The starting design was a 64-residue minibinder modelled against an aldo/keto reductase from Bacteria candidate phyla.

Target sequence: MRAMDKLVQDGLVKNIGVSNFKTDRLKDVQKHTNNKIVVNQVYYNLLMREPEHEGLLTYCQQNDIFLEAYRPLEKGMLLDNQSALIIDLAKKYNKTPSQIAINWLISQENVITLSKTSTIEHLEENLGAIDWKMDQEDIEKLRKDFPNQVKIPENLPLK

Starting design: RRPRRDRIAIFQPNDDGSFTVYVEDDLALELLRNEEAREVASDGSRRAFRIPDEDALEEIAALL

The two are predicted to dock like this:
Amino acid sequence: MRAMDKLVQDGLVKNIGVSNFKTDRLKDVQKHTNNKIVVNQVYYNLLMREPEHEGLLTYCQQNDIFLEAYRPLEKGMLLDNQSALIIDLAKKYNKTPSQIAINWLISQENVITLSKTSTIEHLEENLGAIDWKMDQEDIEKLRKDFPNQVKIPENLPLK
Amino acid sequence: RRPRRDRIAIFQPNDDGSFTVYVEDDLALELLRNEEAREVASDGSRRAFRIPDEDALEEIAALL
Repeated sequence: MRAMDKLVQDGLVKNIGVSNFKTDRLKDVQKHTNNKIVVNQVYYNLLMREPEHEGLLTYCQQNDIFLEAYRPLEKGMLLDNQSALIIDLAKKYNKTPSQIAINWLISQENVITLSKTSTIEHLEENLGAIDWKMDQEDIEKLRKDFPNQVKIPENLPLK
Repeated sequence: RRPRRDRIAIFQPNDDGSFTVYVEDDLALELLRNEEAREVASDGSRRAFRIPDEDALEEIAALL
């Protein structure tokens, strides 16, 4: 905390982000720096929506902060659970189940999930996840279809 | 492609007083040269480095 505040106070880094910050901690760090915090990298997907429930997503949207979601597919568990809704939406939009789950994430204002890729297959998959818009009704259906959320690993909780 | 002037570094304080810093490839090359930074596993698109304490973090920040 203090060394990070000092670096920000001294203006040594122009574009800074933080990882796994709760709303109150993010507000506190932003108060102690002249530099804009541009991103908070957090654990966020259909099975893990703590950033929504804690209020972080809303805060980021209101303050022009990107929320960068990691583990967008929950290490594959979203696909292994064989959600009937995801399968139906994959047919509706002519996409893969992975592309549905990732599009749901980036459909949220200020939410990004970026991966640099060195393969053609990953590039095509990433394009298919982002080159379309899911209907708002379907976005809400997906949120409601995953009521049972995963338990937060010790190393990843918002703090 | 030429590196952009806007470099993003993501800072995560750890409970033991160390830091995890997430950076993109250009800045990662600079951190690989630093003896106090040790690359660790990352779940995201960025490479992650463990920095042992605040003194080391300040030294690394001076290179950015």

The binder laid its first strand alongside a target strand, with Ala9 and Phe11 making backbone hydrogen bonds to target Asn15, Gly17 and Ser19. Binder Ile8, Ile10 and Phe11 packed around this pairing, its second helix rested on target Ala3 and Leu7, and its loops formed salt bridges to target Glu68, Arg71 and Lys159. All structures and binding effects described here were computed, not measured.

## Variant 1: Glu54Asp

Glu54Asp left predicted binding unchanged and was not kept. In the binder's second helix, Glu54 had only grazed target Arg2 and Ala3, and the shorter aspartate made no lasting contact, so there was probably little to lose.

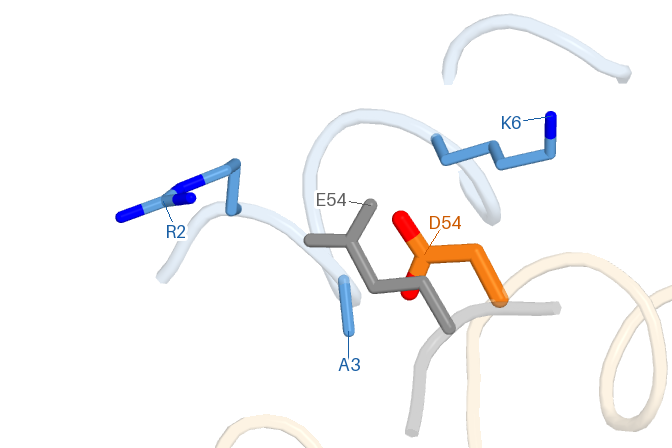
Glu54Asp near target Arg2, Ala3 and Lys6, with the old side chain gray, the new one orange and target residues blue. Dashes in these pictures mark polar contacts in a single prediction; the text goes by what most predictions agree on, which may be fewer bonds.

## Variant 2: Ile8Leu

Ile8Leu improved predicted binding and became the best design so far. Isoleucine had packed against target Asn15, while leucine also reached Ile16 and Val39. Branching one carbon farther from the backbone seemingly fitted this nonpolar patch better. Binder Asp6 also gained a backbone hydrogen bond to target Asn15.

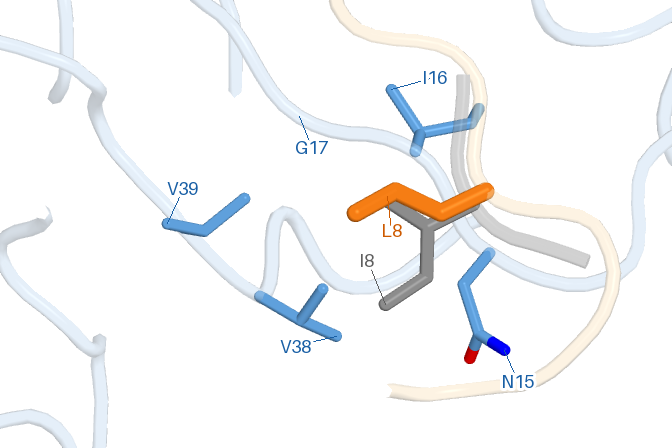
Ile8Leu beside target Asn15, Ile16 and Val39.

## Variant 3: Arg5Leu + Phe11Ser

With Arg5Leu + Phe11Ser, computed binding fell sharply, and the pair was dropped. No reliable pose emerged, so the new contacts are unknown. Binder Arg5 had been marginal, but Phe11 had covered target Met4, Leu7 and Ile16. Replacing that ring with a small polar group is the likelier cause, though it was not tested alone.

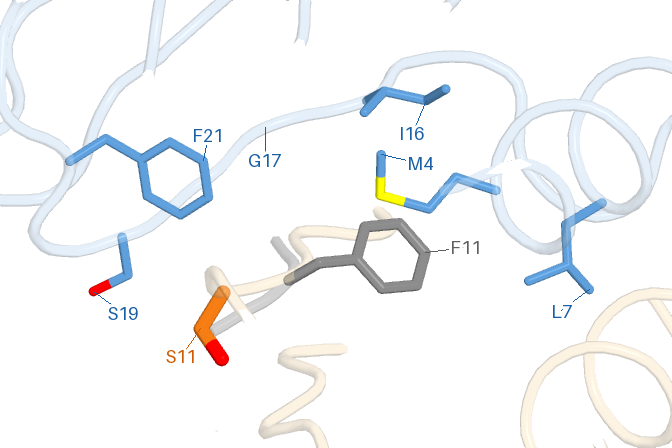
Phe11Ser, laid onto the earlier design's pose, near target Met4, Leu7 and Ile16.

## Variant 4: Pro3Leu + Glu54Asp

Pro3Leu + Glu54Asp was predicted to stabilize the complex, and both mutations were kept. Proline in the binder's opening loop had made no persistent contact, whereas leucine settled against target Val38, Val39, Phe66 and Ile112. Binder position 54 gave up a hydrogen bond to the backbone of target Met1. Since Glu54Asp alone had been neutral earlier, the new hydrophobic packing probably supplied the gain.

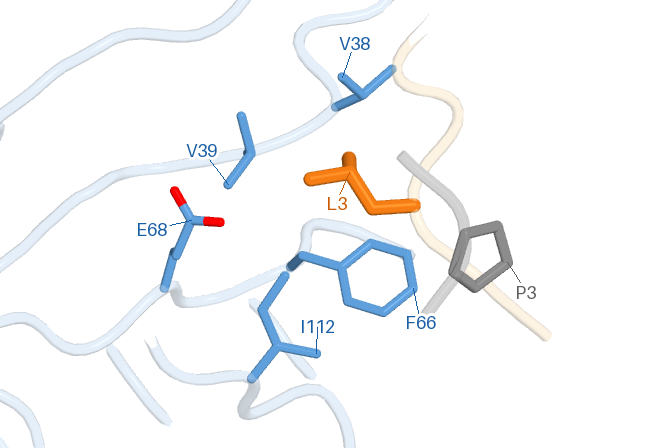
Pro3Leu among target Val38, Val39, Phe66 and Ile112.

## Variant 5: Gln12Glu + Phe19Val + Ala62Ser

Computed binding went up with Gln12Glu + Phe19Val + Ala62Ser, and all three were carried forward. Binder Glu12 still packed on target Ser19 and hydrogen-bonded to Asn20, but lost glutamine's bond to Ser19. Binder position 19 stayed off the interface, and position 62 brushed target Lys6 instead of Asp10. These contacts do not explain the gain.

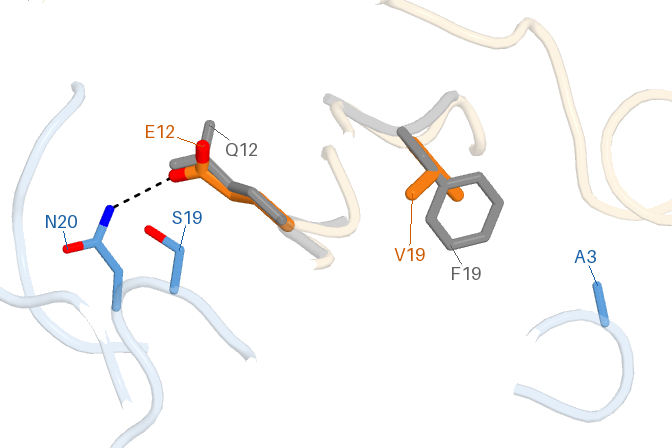
Gln12Glu and Phe19Val, with target Ala3, Ser19 and Asn20.

## Variant 6: Tyr22Ser + Leu57Val

Tyr22Ser + Leu57Val greatly reduced predicted binding and was discarded. Binder Tyr22 lost its light touch on target Ser19 and Gln41, and the shorter Val57 kept target Ala3 but no longer reached Leu7. Binder Ile10 and Phe11 also lost packing, suggesting that the two larger side chains had helped seat the paired strand.

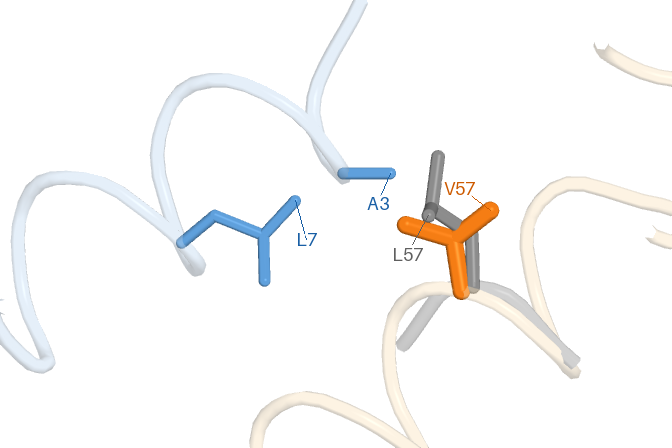
Leu57Val facing target Ala3 and Leu7.

## Variant 7: Arg1Trp + Leu8Thr

Arg1Trp + Leu8Thr was expected to reduce affinity severely, so neither was kept. Tryptophan lost the arginine's salt bridge to target Asp64 and its packing on Phe66. Threonine, smaller and more polar than leucine, retained target Asn15 but let go of Ile16 and Val39. Either loss could have loosened this end of the binder.

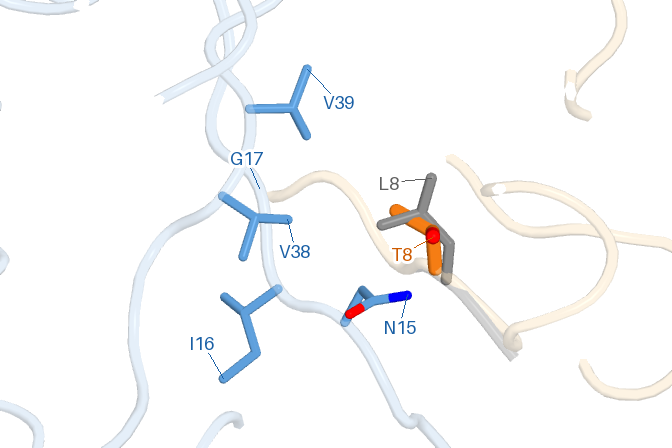
Leu8Thr beside target Asn15, Ile16 and Val39.

## Variant 8: Arg7Gln + Arg46Leu

Predicted binding was reduced by Arg7Gln + Arg46Leu, and the pair was set aside. Binder Gln7 preserved the backbone pairing with target Lys14 and Asn15 and added hydrogen bonds. Binder Leu46 packed on target Leu114, but could not replace arginine's salt bridge to Glu68 or hydrogen bond to Gln41. Those polar losses may have outweighed the gains.

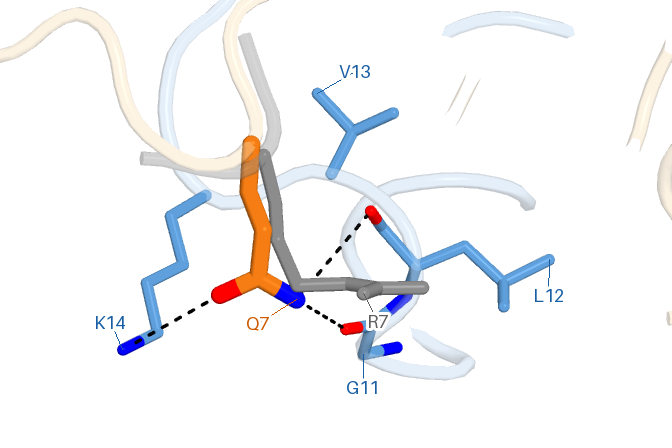
Arg7Gln along target Gly11, Leu12, Val13 and Lys14.

## Variant 9: Arg2Pro + Leu27Ile

Arg2Pro + Leu27Ile made no appreciable difference to computed binding and was not adopted. Binder position 2 skimmed target Phe66 either way. In the binder's first helix, Ile27 kept the contact with target Leu12 and added Val13, while binder Arg1 slipped off target Phe66. These small changes may have cancelled.

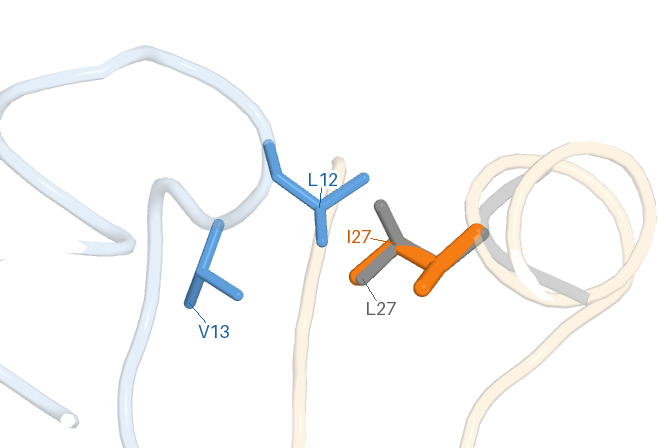
Leu27Ile against target Leu12 and Val13.

## Variant 10: Leu3Pro + Phe11Trp

Leu3Pro + Phe11Trp left predicted binding about the same, and the best design so far stood. Proline gave up leucine's whole hydrophobic cluster. Tryptophan stayed on target Met4, exchanged Leu7 and Ile16 for Met1 and Phe21, and kept the backbone pairing with Gly17 but not Ser19. A gain from the larger ring may have offset the loss of Leu3.

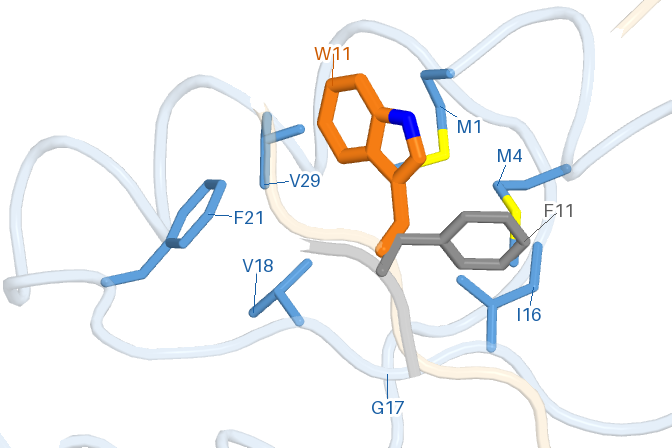
Phe11Trp among target Met1, Met4, Ile16 and Phe21.

## Variant 11: Arg2Lys + Leu27Glu

Arg2Lys + Leu27Glu was predicted to destabilize the complex and was rejected. Lysine, like arginine, hardly met target Phe66. Glutamate, however, withdrew from most of the packing on target Leu12. A charged group is a poor partner for that greasy side chain, which could explain why isoleucine had been better tolerated here.

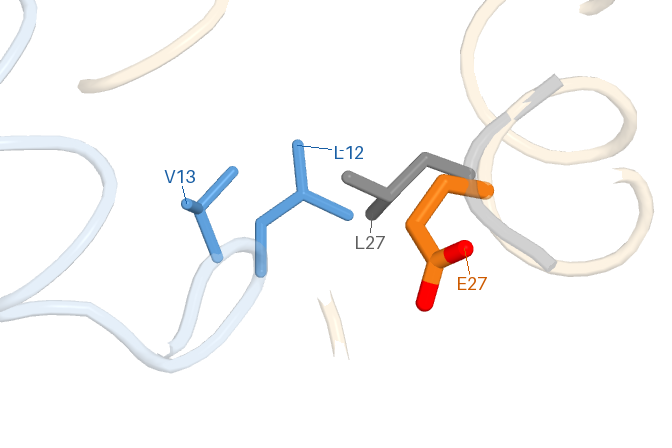
Leu27Glu near target Leu12 and Val13.

## Variant 12: Asp6Asn + Glu12Gln

Computed binding went far down with Asp6Asn + Glu12Gln, which was not retained. Both mutations removed a negative charge. Binder Asn6 lost the salt bridge and packing with target Lys14, keeping only a backbone hydrogen bond to Asn15. Binder Gln12 regained its original bond to target Ser19. The visible losses point to position 6, although Glu12 may also have mattered.

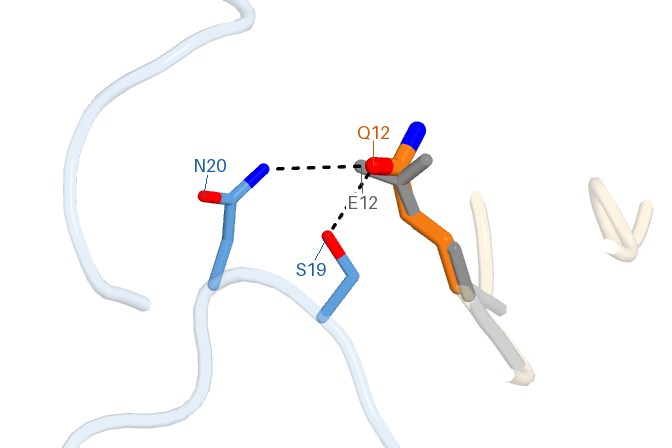
Glu12Gln beside target Ser19 and Asn20.

## Variant 13: Ala9Gln + Asp25Asn

Ala9Gln + Asp25Asn caused a large drop in predicted binding and was abandoned. The variant could not be placed with confidence. Binder Asp25 had been off the interface, whereas Ala9 had packed on target Val13 and paired with Asn15 and Gly17. Glutamine may have been too bulky for the middle of the strand pairing.

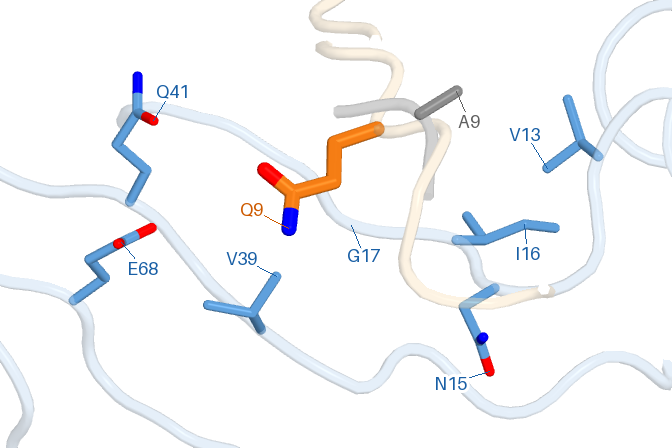
Ala9Gln, laid onto the earlier design's pose, near target Val13, Asn15 and Gly17.

## Variant 14: Phe11Trp + Glu30Arg

Phe11Trp + Glu30Arg was expected to enhance affinity and became the best design so far. Tryptophan again spanned target Met1, Met4 and Phe21, this time with binder Leu3 retained. Binder Arg30 packed on target Leu12 as glutamate had, and binder Asp55 gained a salt bridge to target Arg2. The result fits a benefit from the broader ring, though a contribution from Arg30 cannot be excluded.

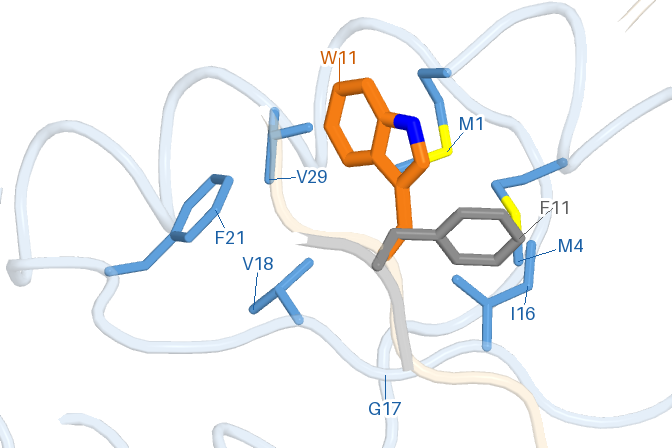
Phe11Trp with target Met1, Met4, Gly17 and Phe21.

## Variant 15: Glu24Gly + Asp53Ser

Predicted binding improved with Glu24Gly + Asp53Ser, and both were kept. Neither loop position touched the target consistently, before or after. Altered loop flexibility or the removal of two negative charges might be responsible, but the contacts give no answer.

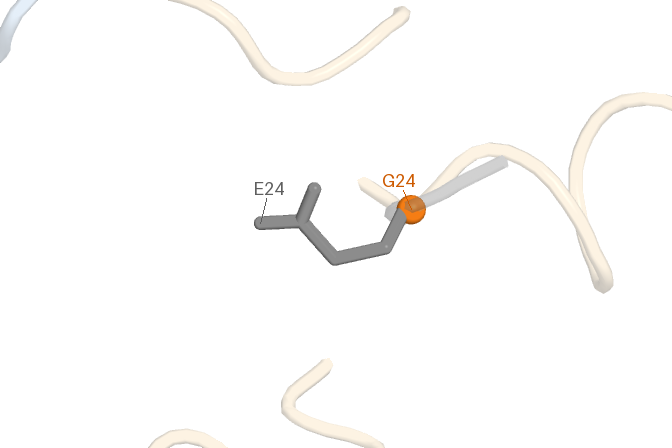
Glu24Gly, with no target residue close enough to be drawn.

## Variant 16: Leu8Trp + Asp43Tyr

Leu8Trp + Asp43Tyr lowered computed binding and was not carried forward. Tryptophan left target Ile16 and spread onto Val38, Phe66 and Ile112, while binder Leu3 lost target Val38 and Val39. The ring apparently competed for a patch that was already filled. Binder Tyr43 also traded a salt bridge with target Arg71 for packing on Leu114.

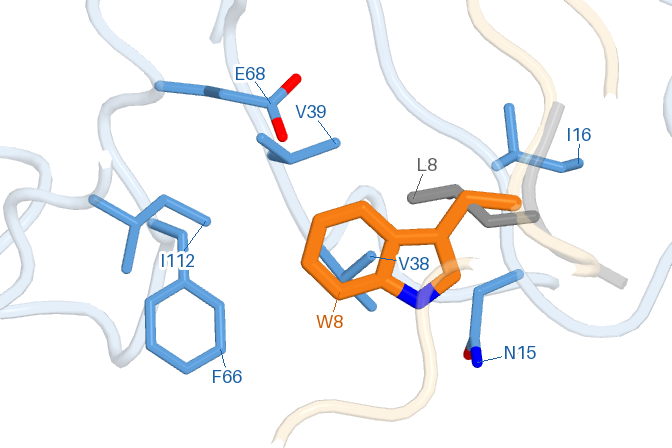
Leu8Trp among target Val38, Val39, Phe66 and Ile112.

## Variant 17: Asp43Glu + Ala56Val

With Asp43Glu + Ala56Val, predicted binding was unchanged, so neither was taken up. Glutamate preserved the salt bridge to target Arg71, and binder position 56 remained out of contact. The flexible arginine evidently accommodated either length of acid.

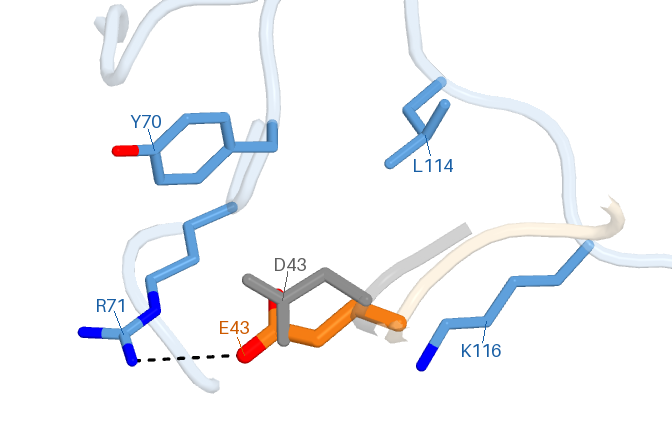
Asp43Glu near target Tyr70, Arg71 and Lys116.

## Variant 18: Asp6Tyr + Ile10Lys + Glu12Ser

Asp6Tyr + Ile10Lys + Glu12Ser was predicted to destabilize the complex greatly and was discarded, having yielded no trustworthy pose. It removed the acid paired with target Lys14, put a charge where isoleucine had packed on target Gly17, Val18 and Ser19, and shortened the partner of target Asn20. Any of these could have disrupted the strand pairing.

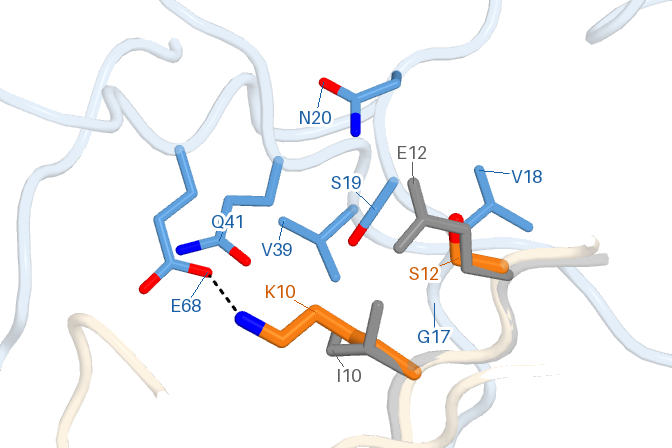
Ile10Lys and Glu12Ser along target Gly17, Val18, Ser19 and Asn20.

## Variant 19: Arg7Ile

Arg7Ile on its own sharply reduced predicted binding and was rejected. Isoleucine kept the backbone pairing but lost the hydrogen bond to the backbone of target Gly11 and the packing on Val13. Neighbouring binder Asp6 lost its salt bridge to target Lys14. A long hydrogen-bond donor seems to hold this loop in place, something glutamine could still provide and isoleucine could not.

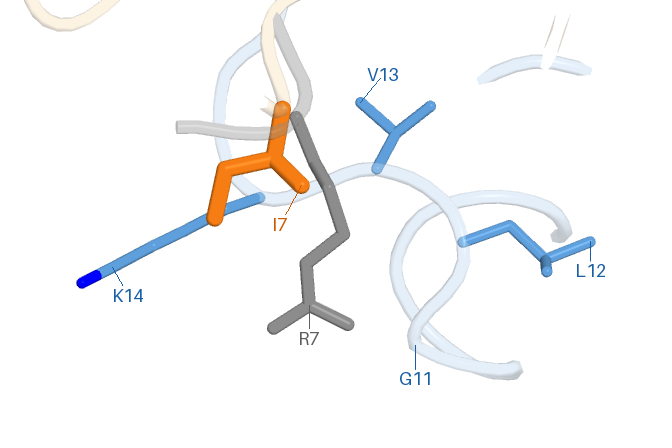
Arg7Ile along target Gly11, Leu12, Val13 and Lys14.

## What this target wants from a binder

The best design overall was variant 15, with a confidently modelled interface and far better predicted binding than the start. It carried Pro3Leu + Ile8Leu + Phe11Trp + Gln12Glu + Phe19Val + Glu24Gly + Glu30Arg + Asp53Ser + Glu54Asp + Ala62Ser.

Final design: RRLRRDRLAIWEPNDDGSVTVYVGDDLALRLLRNEEAREVASDGSRRAFRIPSDDALEEIASLL

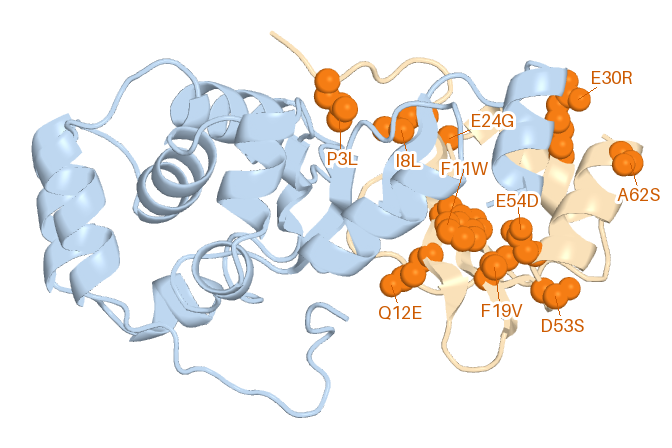
The final complex, with the target pale blue, the binder pale orange and side chains that differ from the start as orange spheres.

The predictions favor a binder whose residues 7 to 11 pair, backbone to backbone, with target Lys14 to Gly17. Along that strand they favor leucine at 8, a small residue at 9, a nonpolar one at 10 and a large aromatic at 11. Binder Leu3 covers the target's Val38, Val39, Phe66 and Ile112 patch, while nonpolar residues at binder positions 27 and 57 suit target Leu12 and Ala3, respectively.

Around this core, the models favor a long hydrogen-bond donor at binder position 7, glutamate at 12 beside target Asn20, and complementary charges: acids at binder positions 6 and 43 for target Lys14 and Arg71, and arginines at 1 and 46 for target Asp64 and Glu68.

The predictions argue against shrinking the hydrophobic anchors, crowding positions 8 and 9, placing charge at 10 or 27, and giving up those salt bridges. Only the preferences for Leu8 over isoleucine and Arg7 over isoleucine came from single mutations, so the rest remain inferences from combined changes.